Reshaping a nanobody against a Paenibacillus stress protein

The target, a Paenibacillus stress protein or possibly one domain of it: MYEHLVLLKVKDSFTAEQREETVKKALAFKEEVPGILGISAGVIETENPQHKQGFALALRLTFEDKQACLHYDAHPAHQAFLKEVGPYIEEIIIADYPF

The starting nanobody: QVQLQESGGGLVQAGGSLRLSCTASGRTSYVFVMGWFRQAPGKDREFVAAINYGGTIKDNAGSVKGRFTISRDNAKNTVYLQMNSLKPEDTAVYYCAANSGKLSGDEYYYAYWGQGTQVTVSS

A model of the two together, with the target as the first chain:
Amino acid sequence: MYEHLVLLKVKDSFTAEQREETVKKALAFKEEVPGILGISAGVIETENPQHKQGFALALRLTFEDKQACLHYDAHPAHQAFLKEVGPYIEEIIIADYPF
Amino acid sequence: QVQLQESGGGLVQAGGSLRLSCTASGRTSYVFVMGWFRQAPGKDREFVAAINYGGTIKDNAGSVKGRFTISRDNAKNTVYLQMNSLKPEDTAVYYCAANSGKLSGDEYYYAYWGQGTQVTVSS
């Protein structure tokens, strides 16, 4: 199996409503993208600012294998997501690992 | 995982123009920020400009102010550097660089680098 973790820091202009809609779009990948075994996404509510570091959104995608993760990267659903959300992203942290 | 391929370097007379291109291949999610650095003979490598996926730009206004313009085509995973009013002091190897998350002038944040393209400006 292969885990893909993403933290997003976004512009202040990206509203709470837009953040919630982004979470919904990410969760929909489960039905749109082959090879996703599980997904979670949410607006980060960590209280300690030293722990949160200003990041606002988290995504966790569990793939069947690394190849499924690579296919997700190029998948039209993911590309559409990047086109819509990308202009508001200020910083990204990605962690990819097999397990 | 990410390969960067520069093109467009060469020899040009002072006052002339060049357009550099750099295309990323491999895992495109690691190419959120693309940019350019340059290294003149005997000098440290210096930041020129960078652009993120949303079109936000950071540049080295002190050395290239008003002469160089960075742009990108997200569909092609390609960044461009339009260099105008070239001077002999612009002679350097120009490196394309990329990172997954931060628009910065600090080399530390760039995980992926091209091999560089030579720009030579004759007087």

Numbering runs sequentially along each chain. The target's site combines a helical surface, including D73, H78, L82, G86 and P87, with the strand from E90 to I94 and loop residues K11 and I89. Initially, the binder's CDR1 places R27 against target L70, S29 in a hydrogen bond with D73, and F32 against I89 and I92. In CDR2, Y53 rests on target G86, while G101 in CDR3 hydrogen-bonds backbone to backbone with I92.

All structures and binding effects here are computed, and none has been tested experimentally. Each round makes replacements in the binder's best version so far, the current lead.

1. Q: Where does a variant with G54→R, T56→R and G101→D stand against the starting design? A: Far behind in predicted binding, with no reliable pose. Binder G54 and T56 only graze the target, but G101 pairs with its strand at I92. Arginines may crowd CDR2, or aspartate may disturb that pairing; the effects cannot be separated.

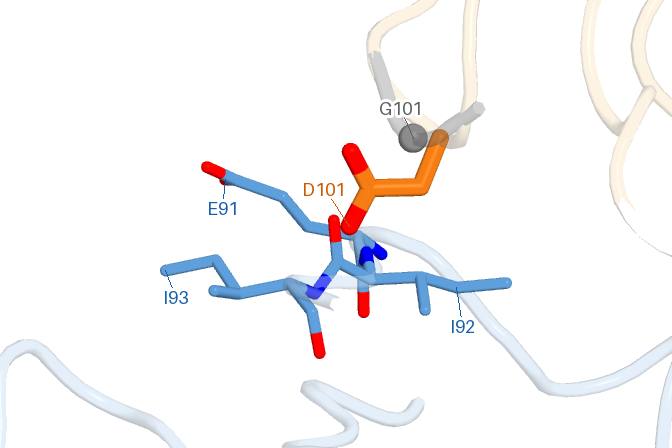
G101→D overlaid on the starting pose near target E91, I92 and I93, with the old side chain gray, the new orange and target residues blue. Only one of the repeated predictions is pictured each time, with dashes for its possible hydrogen bonds; the text goes by what most predictions agree on, which may be fewer bonds.

2. Q: Do T28→R, Y53→N and S100→L hurt binding? A: Yes, predicted binding suffers greatly, and no convincing complex forms. Binder T28 and S100 merely brush target Q79 and I92, whereas Y53 lies on G86. Losing that ring is one plausible cause among three.

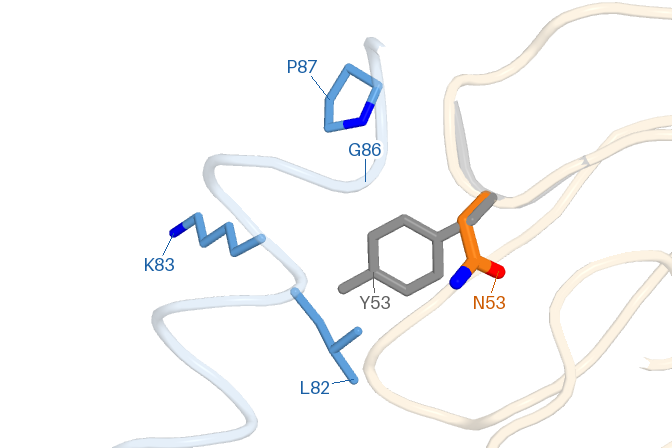
Y53→N overlaid on the earlier pose near target L82, G86 and P87.

3. Q: What's the verdict on G54→S with L103→V? A: Favourable: predicted binding improves, and this becomes the current lead. Where glycine hardly reached the target, S54 packs against P87, makes a backbone hydrogen bond to K11 and hydrogen-bonds to the I89 backbone. Binder F32 also gains contact with E90. Position 103 makes no lasting contact either way, so serine is the likelier contributor, though it is not isolated.

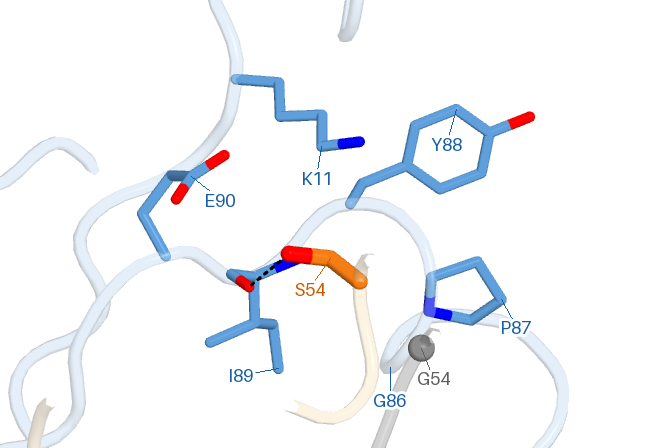
G54→S beside target K11, P87 and I89.

4. Q: Is binding gained or reduced with R27→Y and Y53→H? A: Reduced, by prediction. Binder R27 has a salt bridge with target D73 in the current lead, which tyrosine trades for a glancing touch. The smaller H53 keeps G86 but loses P87. A new hydrogen bond from S54 to target E90 apparently does not compensate.

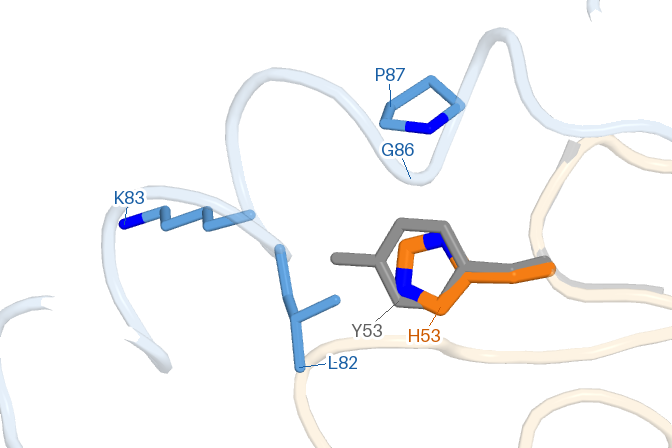
Y53→H beside target L82, G86 and P87.

5. Q: Compared with the current lead, does a version with S54→T and G101→D bind better? A: No, predicted binding declines sharply, and the pose is uncertain. Threonine keeps the hydroxyl but adds a methyl near target P87 and I89. Aspartate puts charge near the target's acidic E90 and E91. Either could be responsible.

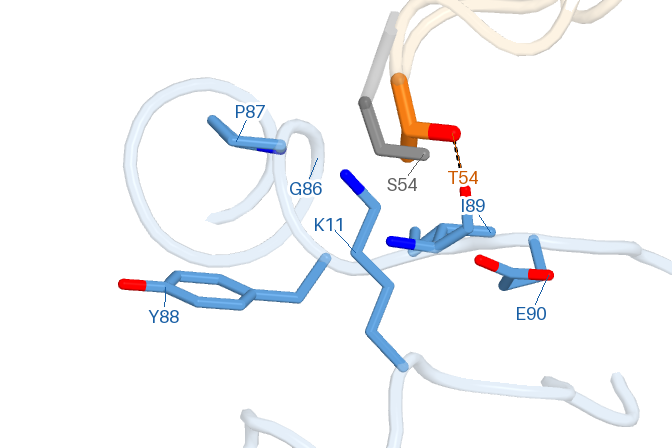
S54→T beside target K11, P87 and I89.

6. Q: Where do Y53→E, S100→F and G101→Y leave us relative to the current lead? A: Far behind in predicted binding, without a dependable pose. Glutamate replaces the ring covering target G86 and P87, while two aromatics replace small residues beside I92. Lost packing and crowding at the strand are both plausible.

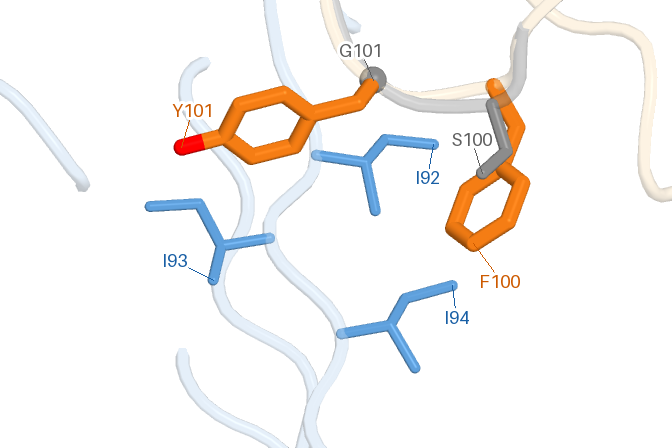
G101→Y and S100→F overlaid on the earlier pose near target I92, I93 and I94.

7. Q: Before S54→A and T56→H go on an order sheet, do they hurt binding? A: Yes, predicted binding suffers. A54 retains target K11 and P87 but has no hydroxyl for the I89 backbone. H56 loses threonine's hydrogen bond to E90 and finds no steady partner. Together, the losses suggest that small hydroxyl side chains suit this polar edge.

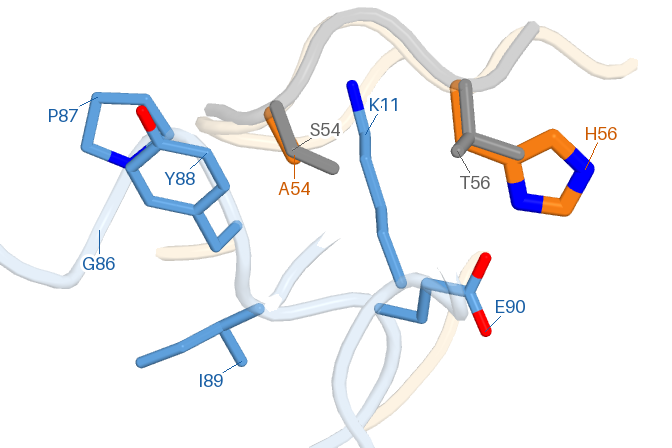
S54→A and T56→H beside target K11, I89 and E90.

8. Q: What's the verdict on Y30→R, Y53→R and S100→K? A: Strongly unfavourable for predicted binding, with no trustworthy pose. In the current lead, binder Y30 leans on target D73, Y53 covers G86 and P87, and S100 skims I92. Three long, positive side chains arrive together, so none can be singled out.

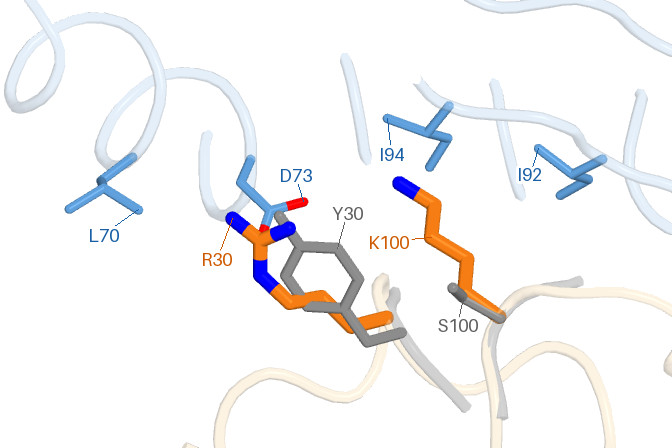
Y30→R and S100→K overlaid on the earlier pose near target D73, I92 and I94.

9. Q: Is binding gained or reduced with Y30→R alone? A: Gained, by prediction, and the current lead now carries R30. Tyrosine's packing on target D73 gives way to a salt bridge with D96, suggesting that a long, positive side chain suits this acidic region. Round 8's loss therefore probably involves its other replacements.

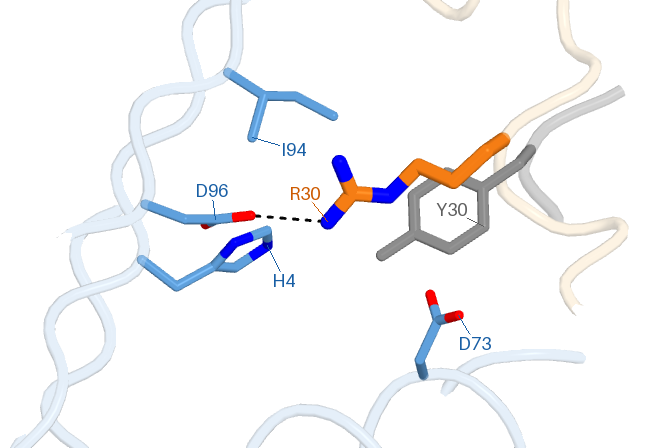
Y30→R beside target D73, I94 and D96.

10. Q: Does a version with N52→H and K102→T improve on the current lead? A: No, predicted binding falls steeply, and no clear pose emerges. Binder N52 hydrogen-bonds to the target's E90 backbone, and K102 lies against E91. Histidine may misplace the bonding group, while threonine lacks lysine's reach and complementary charge.

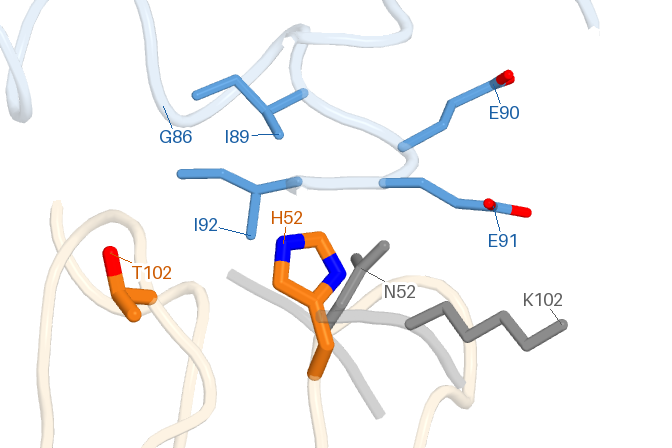
N52→H and K102→T beside target E90, E91 and I92.

11. Q: Where does a variant with S29→G, Y53→R and G101→D stand? A: Far behind the current lead in predicted binding, with its placement unresolved. It removes the hydroxyl bonded to target D73 and the ring on G86 and P87, and alters the residue paired with I92. G101→D accompanies another large loss, but never appears alone.

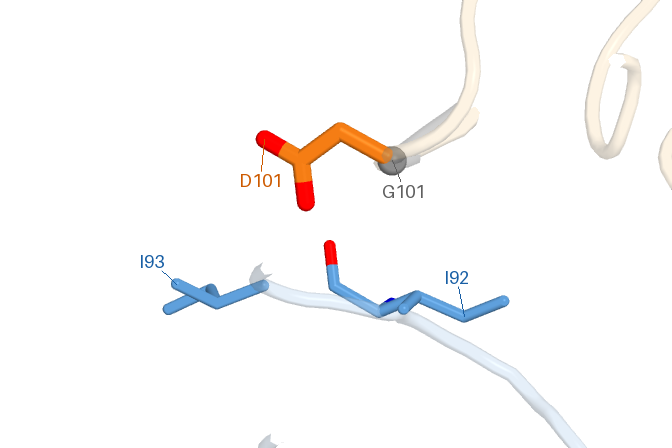
G101→D overlaid on the earlier pose near target I92 and I93.

12. Q: Do R27→N, S29→R and S54→T hurt binding? A: Yes, predicted binding suffers badly, and the model cannot place the binder reliably. Both residues holding target D73, by salt bridge and hydrogen bond, change at once. Added bulk at binder 29 or 54 might also obstruct the fit.

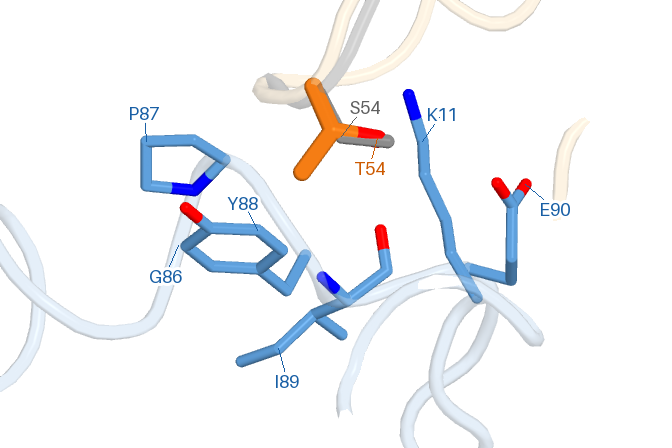
S54→T overlaid on the earlier pose near target K11, P87 and I89.

13. Q: What's the verdict on F32→M? A: Very unfavourable, with much weaker predicted binding. Methionine still touches target I89 and I92 but loses E90, which gains a hydrogen bond from binder S54. Such modest shifts do not explain so large a drop; perhaps a rigid, flat ring fills this hydrophobic patch better.

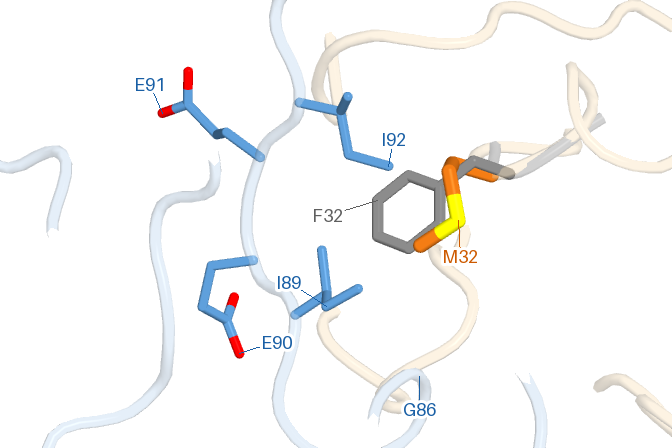
F32→M beside target I89, E90 and I92.

14. Q: Is binding gained or reduced with F32→W? A: Reduced in the prediction, though less than with methionine. Tryptophan keeps target I89 and I92 and exchanges E90 for G86, while binder R30 gains a salt bridge with D73. An aromatic seems to help here, with phenylalanine's size fitting better.

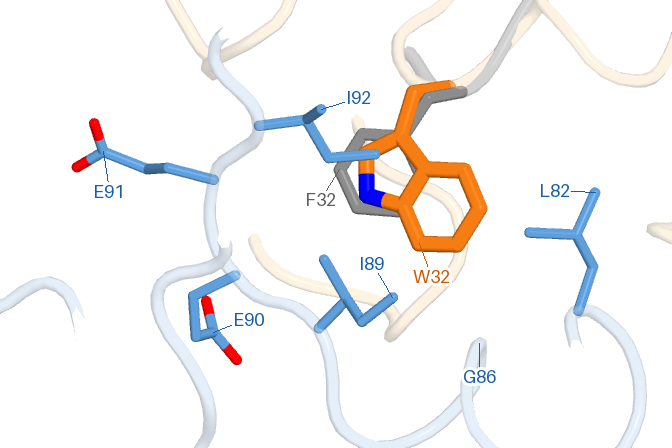
F32→W beside target G86, I89 and I92.

15. Q: Does a version with G26→A, R27→G and S29→V bind better than the current lead? A: Yes, predicted binding improves, and all three carry forward. Position 26 has no steady contact before or after. Positions 27 and 29 release target D73: G27 grazes Q79 and L82, and V29 packs against H78. Binder T28 now meets D73, R30 moves its salt bridge from D96 to D73, and Y53 reaches L82. The loop seems to reseat itself, so R27's salt bridge is dispensable here, though no single replacement earns the credit.

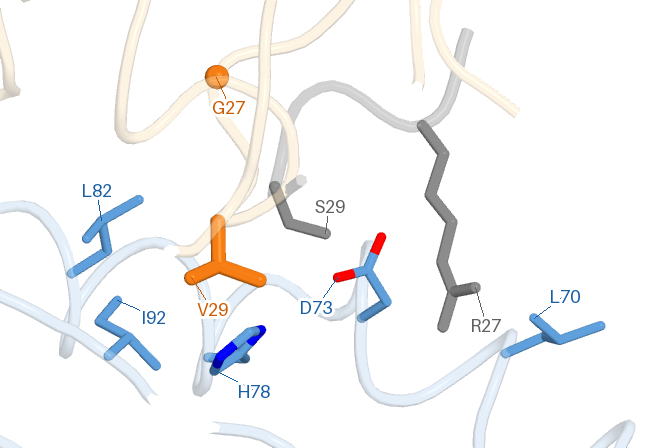
S29→V and R27→G beside target D73, H78 and L82.

16. Q: Where does Y53→H alone stand against the current lead? A: Far behind in predicted binding, with no credible pose. Tyrosine spans target L82, G86 and P87, and a smaller, more polar ring probably cannot cover that surface. This suggests histidine also contributes to round 4's loss.

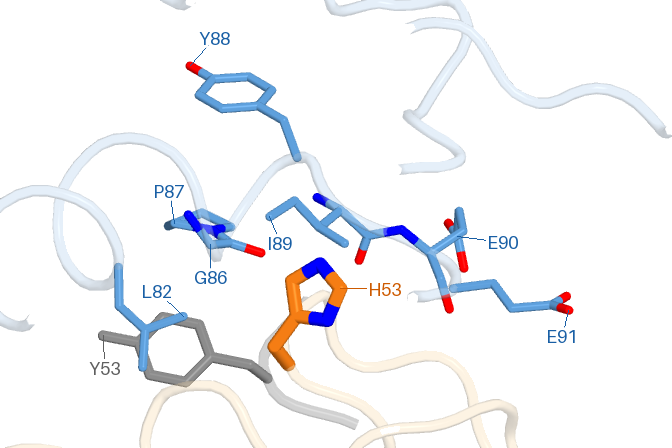
Y53→H overlaid on the earlier pose near target L82, G86 and P87.

17. Q: Do Y53→K and G101→E hurt binding? A: Yes, predicted binding suffers heavily. K53 loses target L82 and only skims G86 and P87, and binder V29 leaves H78, although F32 gains E91 and S54 gains Y88. E101 keeps the backbone bond to I92, so that bond does not require glycine. The missing ring is the more visible problem, but glutamate may contribute.

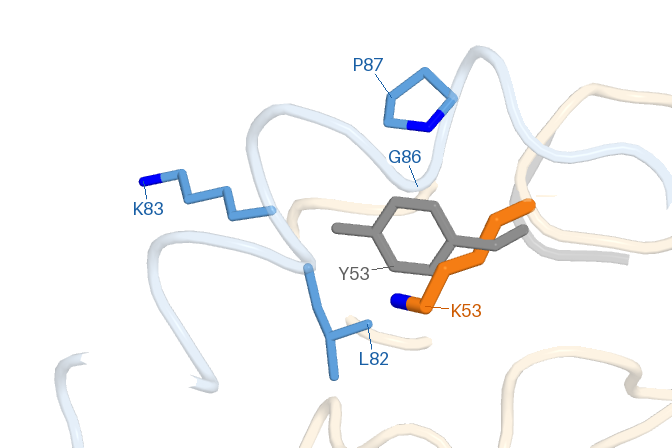
Y53→K beside target L82, G86 and P87.

18. Q: What's the verdict on N52→Q with S54→K? A: Strongly unfavourable for predicted binding, with no settled pose. Glutamine's extra carbon may carry the amide past the target's E90 backbone. Lysine replaces the compact hydroxyl bonded to I89 and brings positive charge near target K11. Either could unseat CDR2.

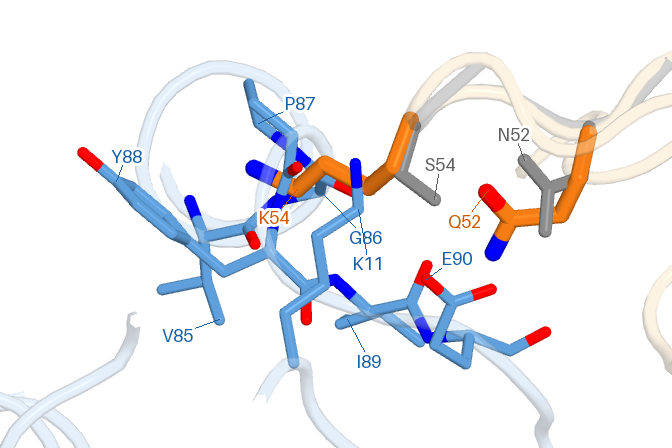
S54→K and N52→Q overlaid on the earlier pose near target K11, I89 and E90.

The best design comes from round 15 and carries G26→A, R27→G, S29→V, Y30→R, G54→S and L103→V. Its predicted binding is far better than the start's, with a confidently modelled interface.

Its sequence: QVQLQESGGGLVQAGGSLRLSCTASAGTVRVFVMGWFRQAPGKDREFVAAINYSGTIKDNAGSVKGRFTISRDNAKNTVYLQMNSLKPEDTAVYYCAANSGKVSGDEYYYAYWGQGTQVTVSS

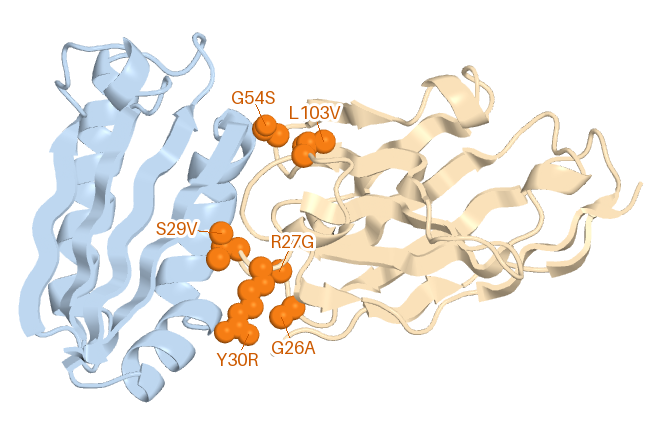
The final complex, with the target pale blue, the binder pale orange and side chains differing from the start as orange spheres.

So what does this target want? The predictions favour two aromatics on the binder: phenylalanine at 32 against target I89, E90 and I92, and tyrosine at 53 across L82, G86 and P87. They also favour arginine at 30, within reach of target D73 or D96. These three have support from single replacements.

With less certain individual credit, the predictions favour compact polar residues in CDR2: N52 for the target's E90 backbone, S54 for K11 and I89, and T56 for E90. Binder G101 pairs with the target strand at I92, K102 lies against E91, and the combination of A26, G27 and V29 accompanies packing on H78.

The models argue against replacing either aromatic. Enlarging binder positions 52, 54, 56, 100 or 101 beyond these residues, or beyond serine at 100, also warrants caution, although those replacements appear only in combinations.